Tuning a helical minibinder against an aphid protein

A glutamate stands out at this site, a negative charge beside a broad patch of hydrophobic helical surface. It belongs to an Aphidinae protein annotated as ANTAGONIST OF LIKE HETEROCHROMATIN PROTEIN 1-like, of which our sequence may be a single domain. All structures and binding effects described here came from prediction, with no laboratory measurement.

The target sequence: MTSTDFDLLINLIAPKIAKSETIFRKPISVQERLAVTLRFLVTGESFTSLQYLFRMFKQVISNIVPEVCEAIIDVLKDNIQVKI

The starting minibinder, 83 residues long: NKKKKRRKKIIKIFRKLFRSGRKIFLKAKKYKKSKKEVKKEIKKEFKKIIKKHPEFFSFFSESQLANLEYIFFKLFQFQFELQ

That glutamate, the target's E70, formed salt bridges with R6 and R7 on the binder's first helix. Further along, binder F14 and F18 lay against the hydrophobic patch, while the fourth helix reached toward the target's N-terminus. Each candidate carried swaps in the binder and was compared with the current lead, initially this starting design.

The first candidate, F78→E, made no appreciable difference to predicted binding. On the fourth helix, the phenylalanine had touched target M1, F6 and L38, and the glutamate kept M1 and F6. The ring was apparently dispensable, but the lead stood.

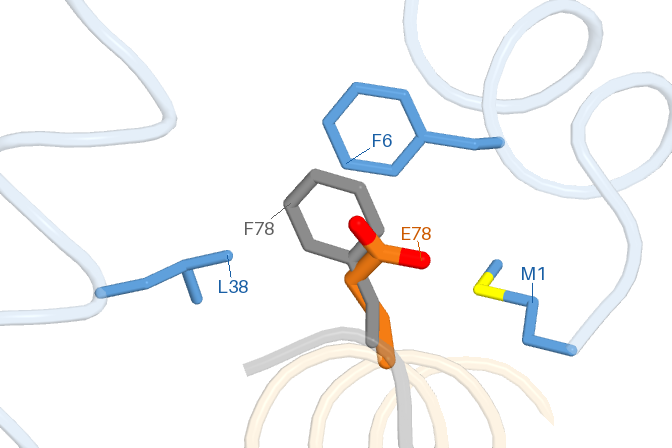
F78→E beside target M1, F6 and L38, with the old side chain gray, the new one orange and the target's residues blue. Here and below, any dashes link polar atoms that lie close in one sampled model; the description keeps to bonds found in a majority of the models.

R7→G was predicted to reduce affinity, and the model could not place the binder reliably. The arginine had rested on target P66 and paired with E70. Glycine removes both packing and charge, and also tends to loosen a helix, so any of these may have mattered.

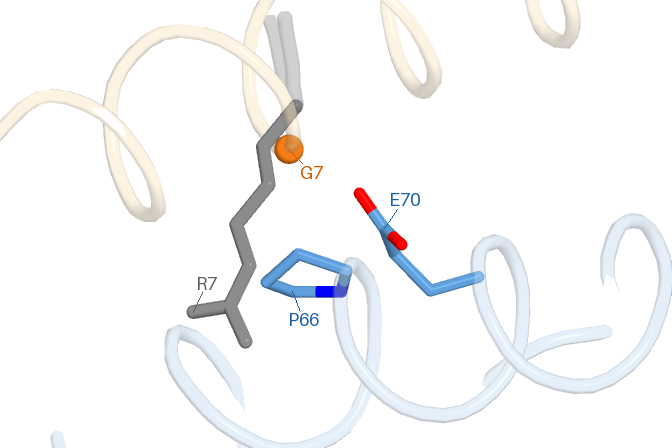
R7→G with target P66 and E70.

With F14→M and S61→D, the modelled grip was about the same. F14 had nestled among target L41, C69, I72 and I73, and methionine reached all but I73, suggesting that a flexible hydrophobic chain could stand in for the ring. Loop position 61 had no lasting contact either way. Neither swap was kept.

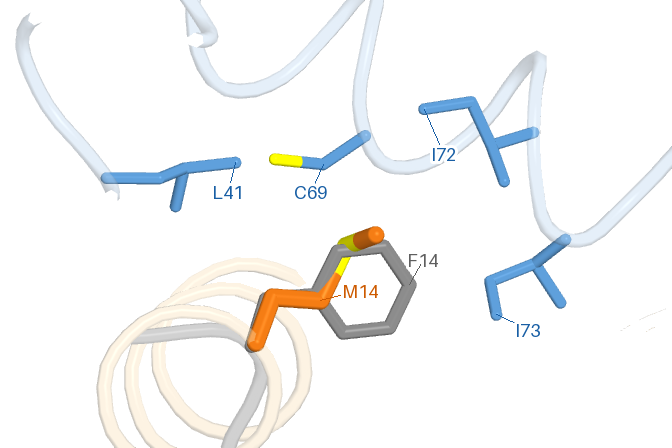
F14→M among target L41, C69, I72 and I73.

The candidate with F14→S and Q64→E came out weaker in prediction, with no dependable binding arrangement. Small, polar serine would leave the hydrophobic pocket largely empty, a plausible cause. However, Q64 had grazed target L76 and N79 from the fourth helix, and its new charge may have contributed.

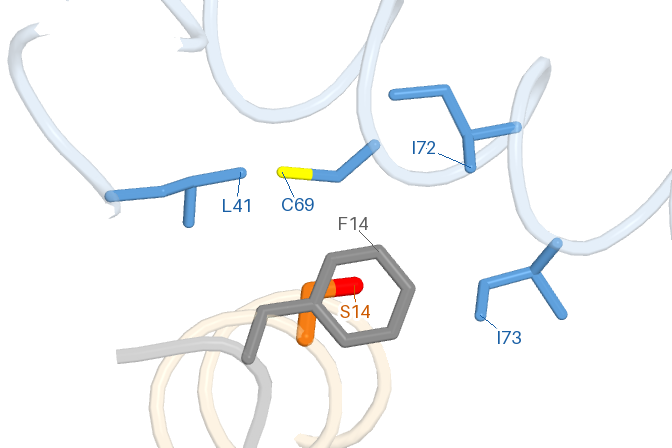
F14→S with target L41, C69, I72 and I73.

In the presence of F56→L, computed binding appeared unaffected. The third-helix phenylalanine had leaned on target I73, and the shorter leucine gave up that contact, which therefore seemed to contribute little. The starting design remained the lead.

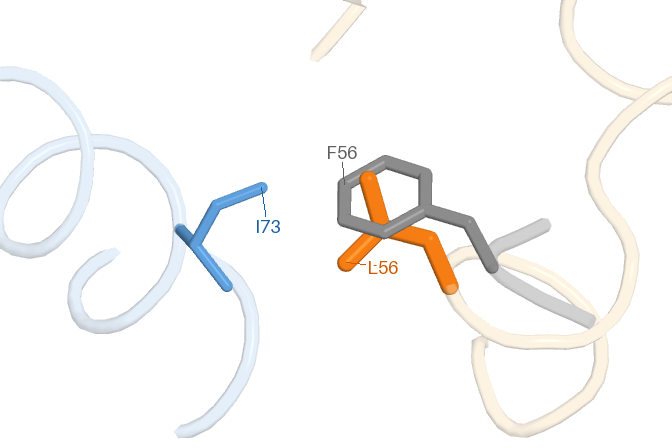
F56→L near target I73.

Q64→D, Q79→F and E81→D together were expected to bind more weakly, and the pose became uncertain. All lay on the fourth helix, where Q79 had met target V42, while Q64 skimmed L76 and N79 and E81 skimmed M1. Aspartate is a poor helix former, but the loss could not be assigned to one swap.

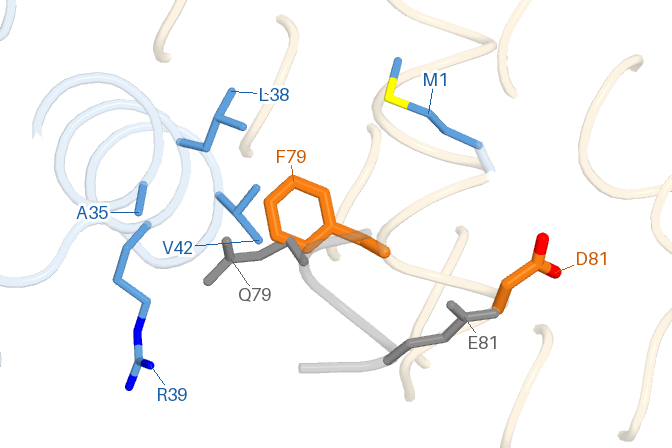
Q79→F and E81→D near target M1, L38, R39 and V42.

F14→H, F56→W and F60→Y brought a predicted loss, leaving no trustworthy complex. The three phenylalanines had all touched target I73, with the loop residue F60 also covering L76. Each replacement kept a ring but added a polar group, which may have suited this oily surface poorly.

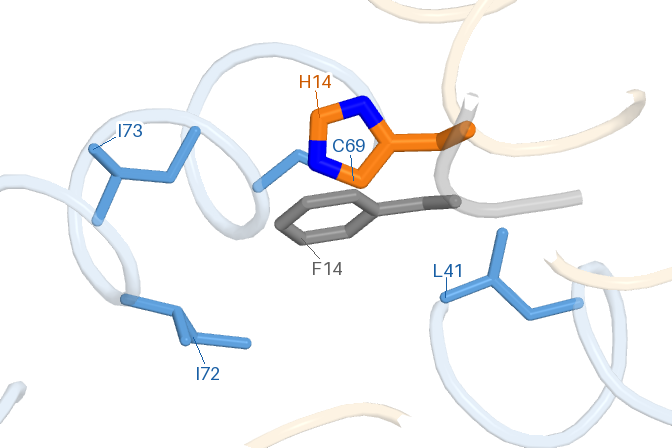
F14→H against target L41, C69, I72 and I73.

Y70→N, K74→I and F78→E, all on the fourth helix, enhanced predicted affinity. Y70 had hardly reached target D5, whereas asparagine hydrogen-bonded to the backbone of V82 and packed against I84 in the target's C-terminal tail. Isoleucine 74 traded the lysine's salt bridge with D5 for packing on target M1, D5, F6, L9 and I84. E78 kept only F6, and binder N67 also bonded to the V82 backbone. Since F78→E alone had been neutral, the other two probably drove the gain, though their shares were unknown. This became the current lead.

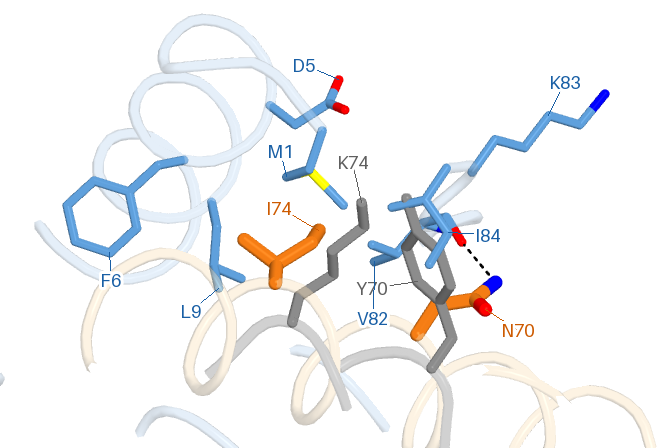
K74→I and Y70→N among target M1, D5, F6, L9, V82, K83 and I84.

With K9→L, the binder gripped better in the model, and the swap was carried forward. Neither residue at this first-helix position held a steady target contact. Elsewhere, binder R15 and Q64 gained hydrogen bonds to the backbone of target L41 and K77, respectively, and binder F60 reached K77. The effect was presumably indirect, perhaps through a better-settled helix.

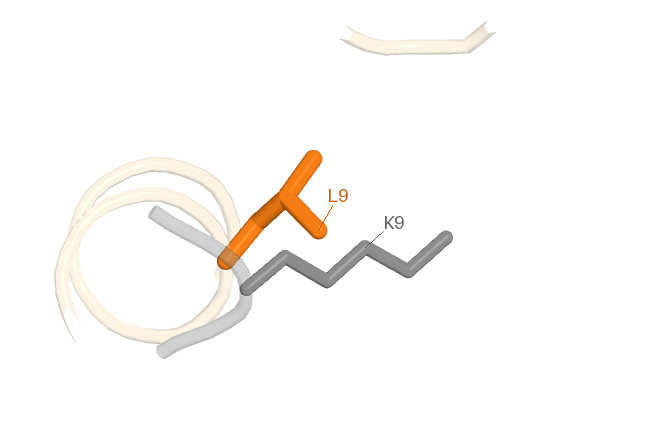
K9→L, with no target residue close enough to draw.

The F14→I candidate was predicted to bind far more weakly than the current lead, and no convincing pose emerged. Hydrophobicity alone was evidently insufficient among target L41, C69, I72 and I73. Isoleucine branches next to the backbone and may lack the reach that phenylalanine and methionine share.

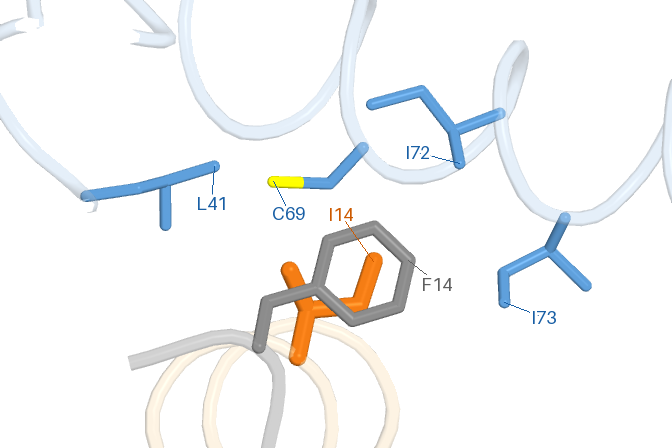
F14→I with target L41, C69, I72 and I73.

In the presence of F14→K and I71→K, computed binding was greatly diminished, and the binder's placement was unreliable. I71 had packed from the fourth helix against target L9 and V82. Both swaps would push a charge into hydrophobic surroundings, so either might have been responsible.

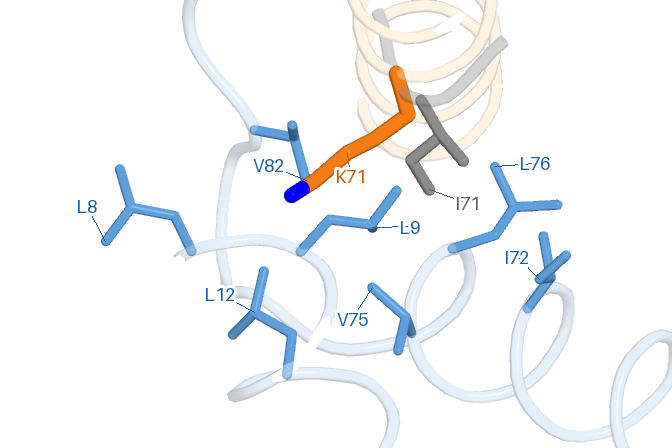
I71→K, laid onto the earlier design's pose, near target L9, I72, V75, L76 and V82.

One would expect the candidate with R6→Y, F56→Y and F60→L to bind more weakly. In the current lead, R6 had sat near the like charge of target K77, and tyrosine only brushed E70, I73 and K77. Y56 lost target I73, and L60 merely grazed L76 where F60 had covered I73, L76 and K77. Binder F59 picked up K77, but the thinner packing seemed the likeliest cause.

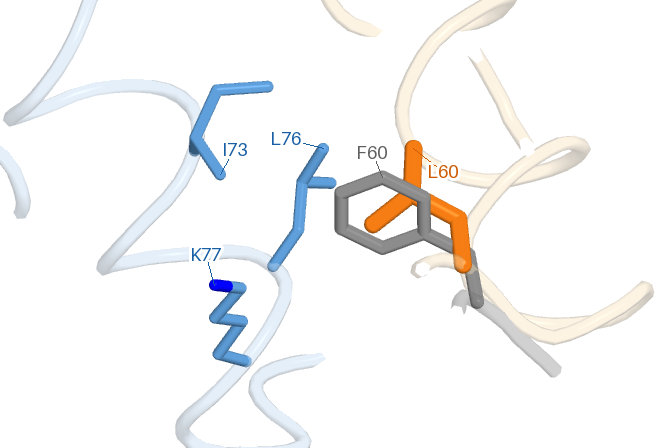
F60→L beside target I73, L76 and K77.

N67→S with Q79→Y gave a predicted gain and became the current lead. Serine dropped the asparagine's hydrogen bond to the backbone of target I80 but kept the one to V82 and packed against that residue. Q79 by then scarcely touched target L38 and V42, whereas tyrosine lay across L38, R39 and V42, as a broad ring can on aliphatic side chains. Binder Q64 also shifted its hydrogen bonding to target N79 and the L76 backbone. Neither swap was tested alone.

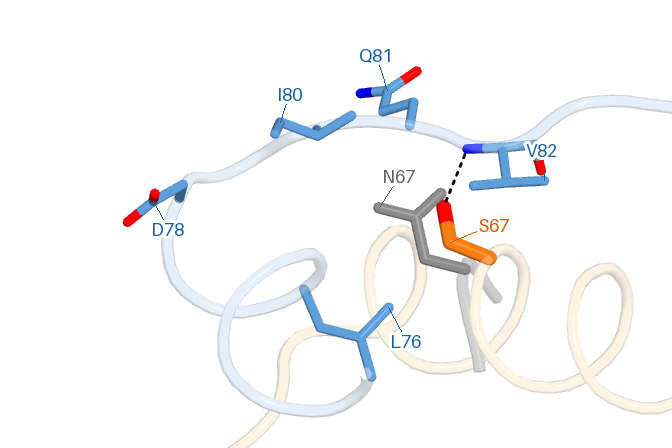
N67→S near target L76, I80, Q81 and V82.

N1→S, R22→D and F76→Q raised modelled affinity, and all were kept. Position 1 stayed clear of the target, D22 on the first helix touched target V42 as the arginine had, and Q76 on the fourth newly brushed V42. Binder L75 exchanged target L34 for F6. These small shifts did not explain the improvement.

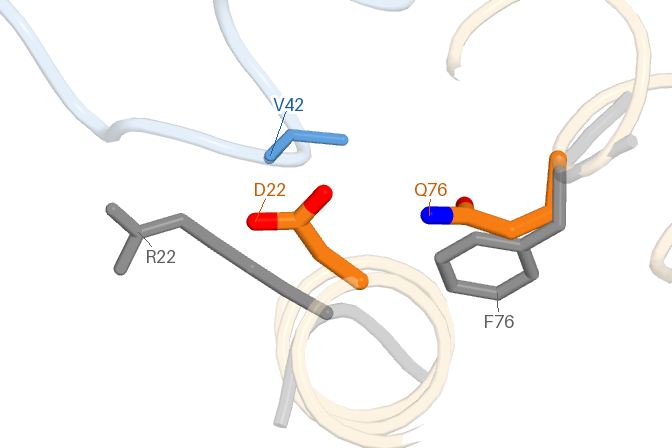
R22→D and F76→Q around target V42.

With R6→K, R15→L and L68→S, the predicted grip was far worse and the pose unresolved. R6 had by then regained its salt bridge with target E70, R15 had packed on F40 and L41 and bonded to the L41 backbone, and L68 had covered L76. Lysine preserves the charge, but leucine cannot make that side-chain hydrogen bond and serine offers little packing. The individual costs remained unknown.

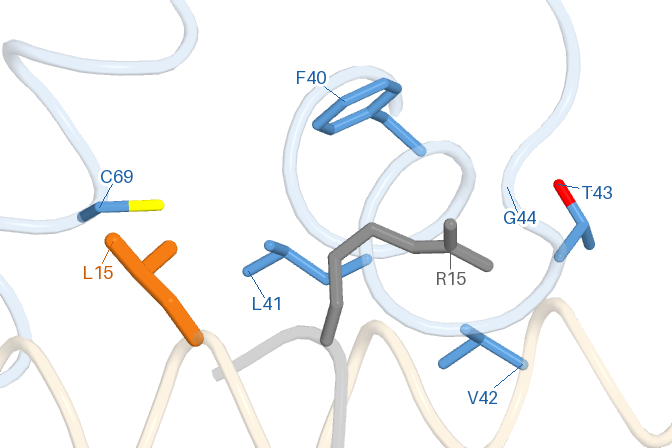
R15→L near target F40, L41 and V42.

The candidate with F18→G and I71→V was weaker in prediction. F18 had spread over target L38, L41 and V42, while glycine made only glancing contact with the last two, and binder R15 lost its backbone hydrogen bond. Valine 71 retained target L9, I72 and V82, so the missing ring was the more likely culprit.

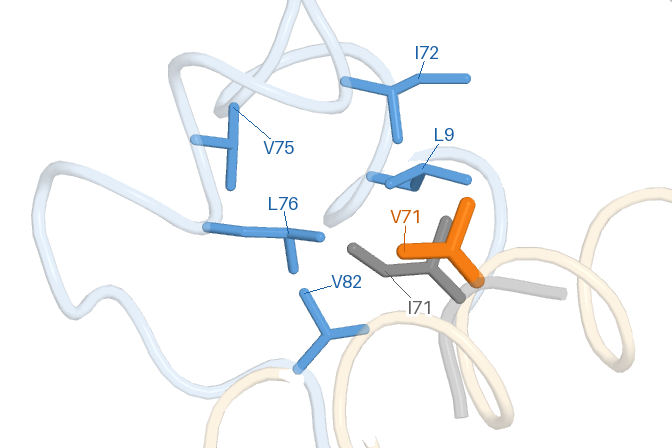
I71→V among target L9, I72 and V82.

In the presence of I13→V, modelled binding appeared unchanged. This conservative first-helix swap had no lasting target contact before or after. Binder S63 gained a hydrogen bond to target Q81 without evident benefit, and the current lead stood.

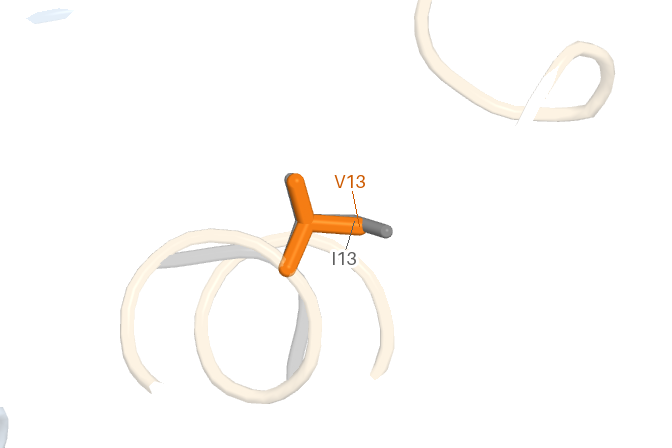
I13→V, with no target residue within drawing range.

K12→M with S58→A was expected to bind about as tightly as the current lead. Both positions, on the first and third helices, stayed off the interface. The same bond from binder S63 to target Q81 appeared, and neither swap was kept.

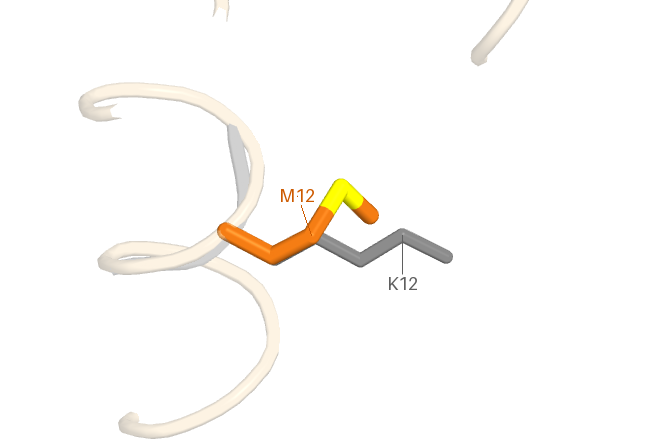
K12→M, too far from the target for any of its residues to be drawn.

The best design overall therefore carried N1→S, K9→L, R22→D, N67→S, Y70→N, K74→I, F76→Q, F78→E and Q79→Y. It was predicted to bind far better than the start, with a confidently modelled interface.

Its sequence: SKKKKRRKLIIKIFRKLFRSGDKIFLKAKKYKKSKKEVKKEIKKEFKKIIKKHPEFFSFFSESQLASLENIFFILQQEYFELQ

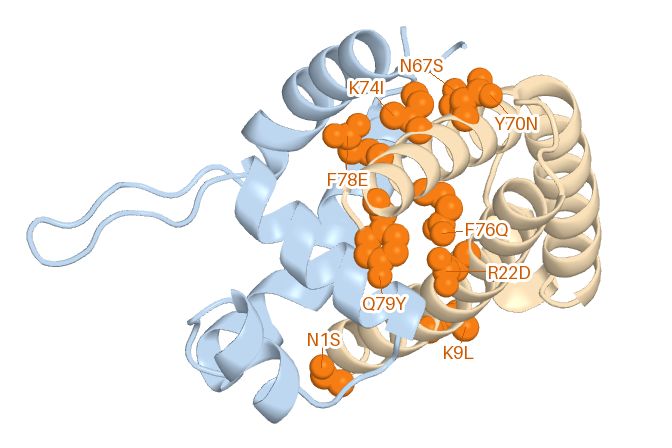
The final complex, with the target pale blue, the binder pale orange and the side chains that differ from the start as orange spheres.

The predictions favor a binder that covers this target's hydrophobic patch and secures its edges with polar contacts. At the center, binder position 14 wants phenylalanine among target L41, C69, I72 and I73, with methionine tolerated. Arginine at binder 7 pairs with target E70, supported by R6. With less certainty, since they were changed only in combination, the predictions favor keeping binder R15 on the target's L41 backbone, F18 over L38 and V42, and F60 and L68 on L76.

On the binder's fourth helix, they favor aliphatic side chains at 71 and 74 against target L9 and its neighbors, small hydrogen-bonding ones at 67 and 70 for the V82 backbone, and tyrosine at 79 across L38, R39 and V42. The binder's rings at 56 and 78 seem dispensable, and leucine at 9 appears to help indirectly. The things to avoid are isoleucine at 14 and glycine at 7, and probably also small, polar or charged replacements for the central hydrophobic residues and acidic residues at 64.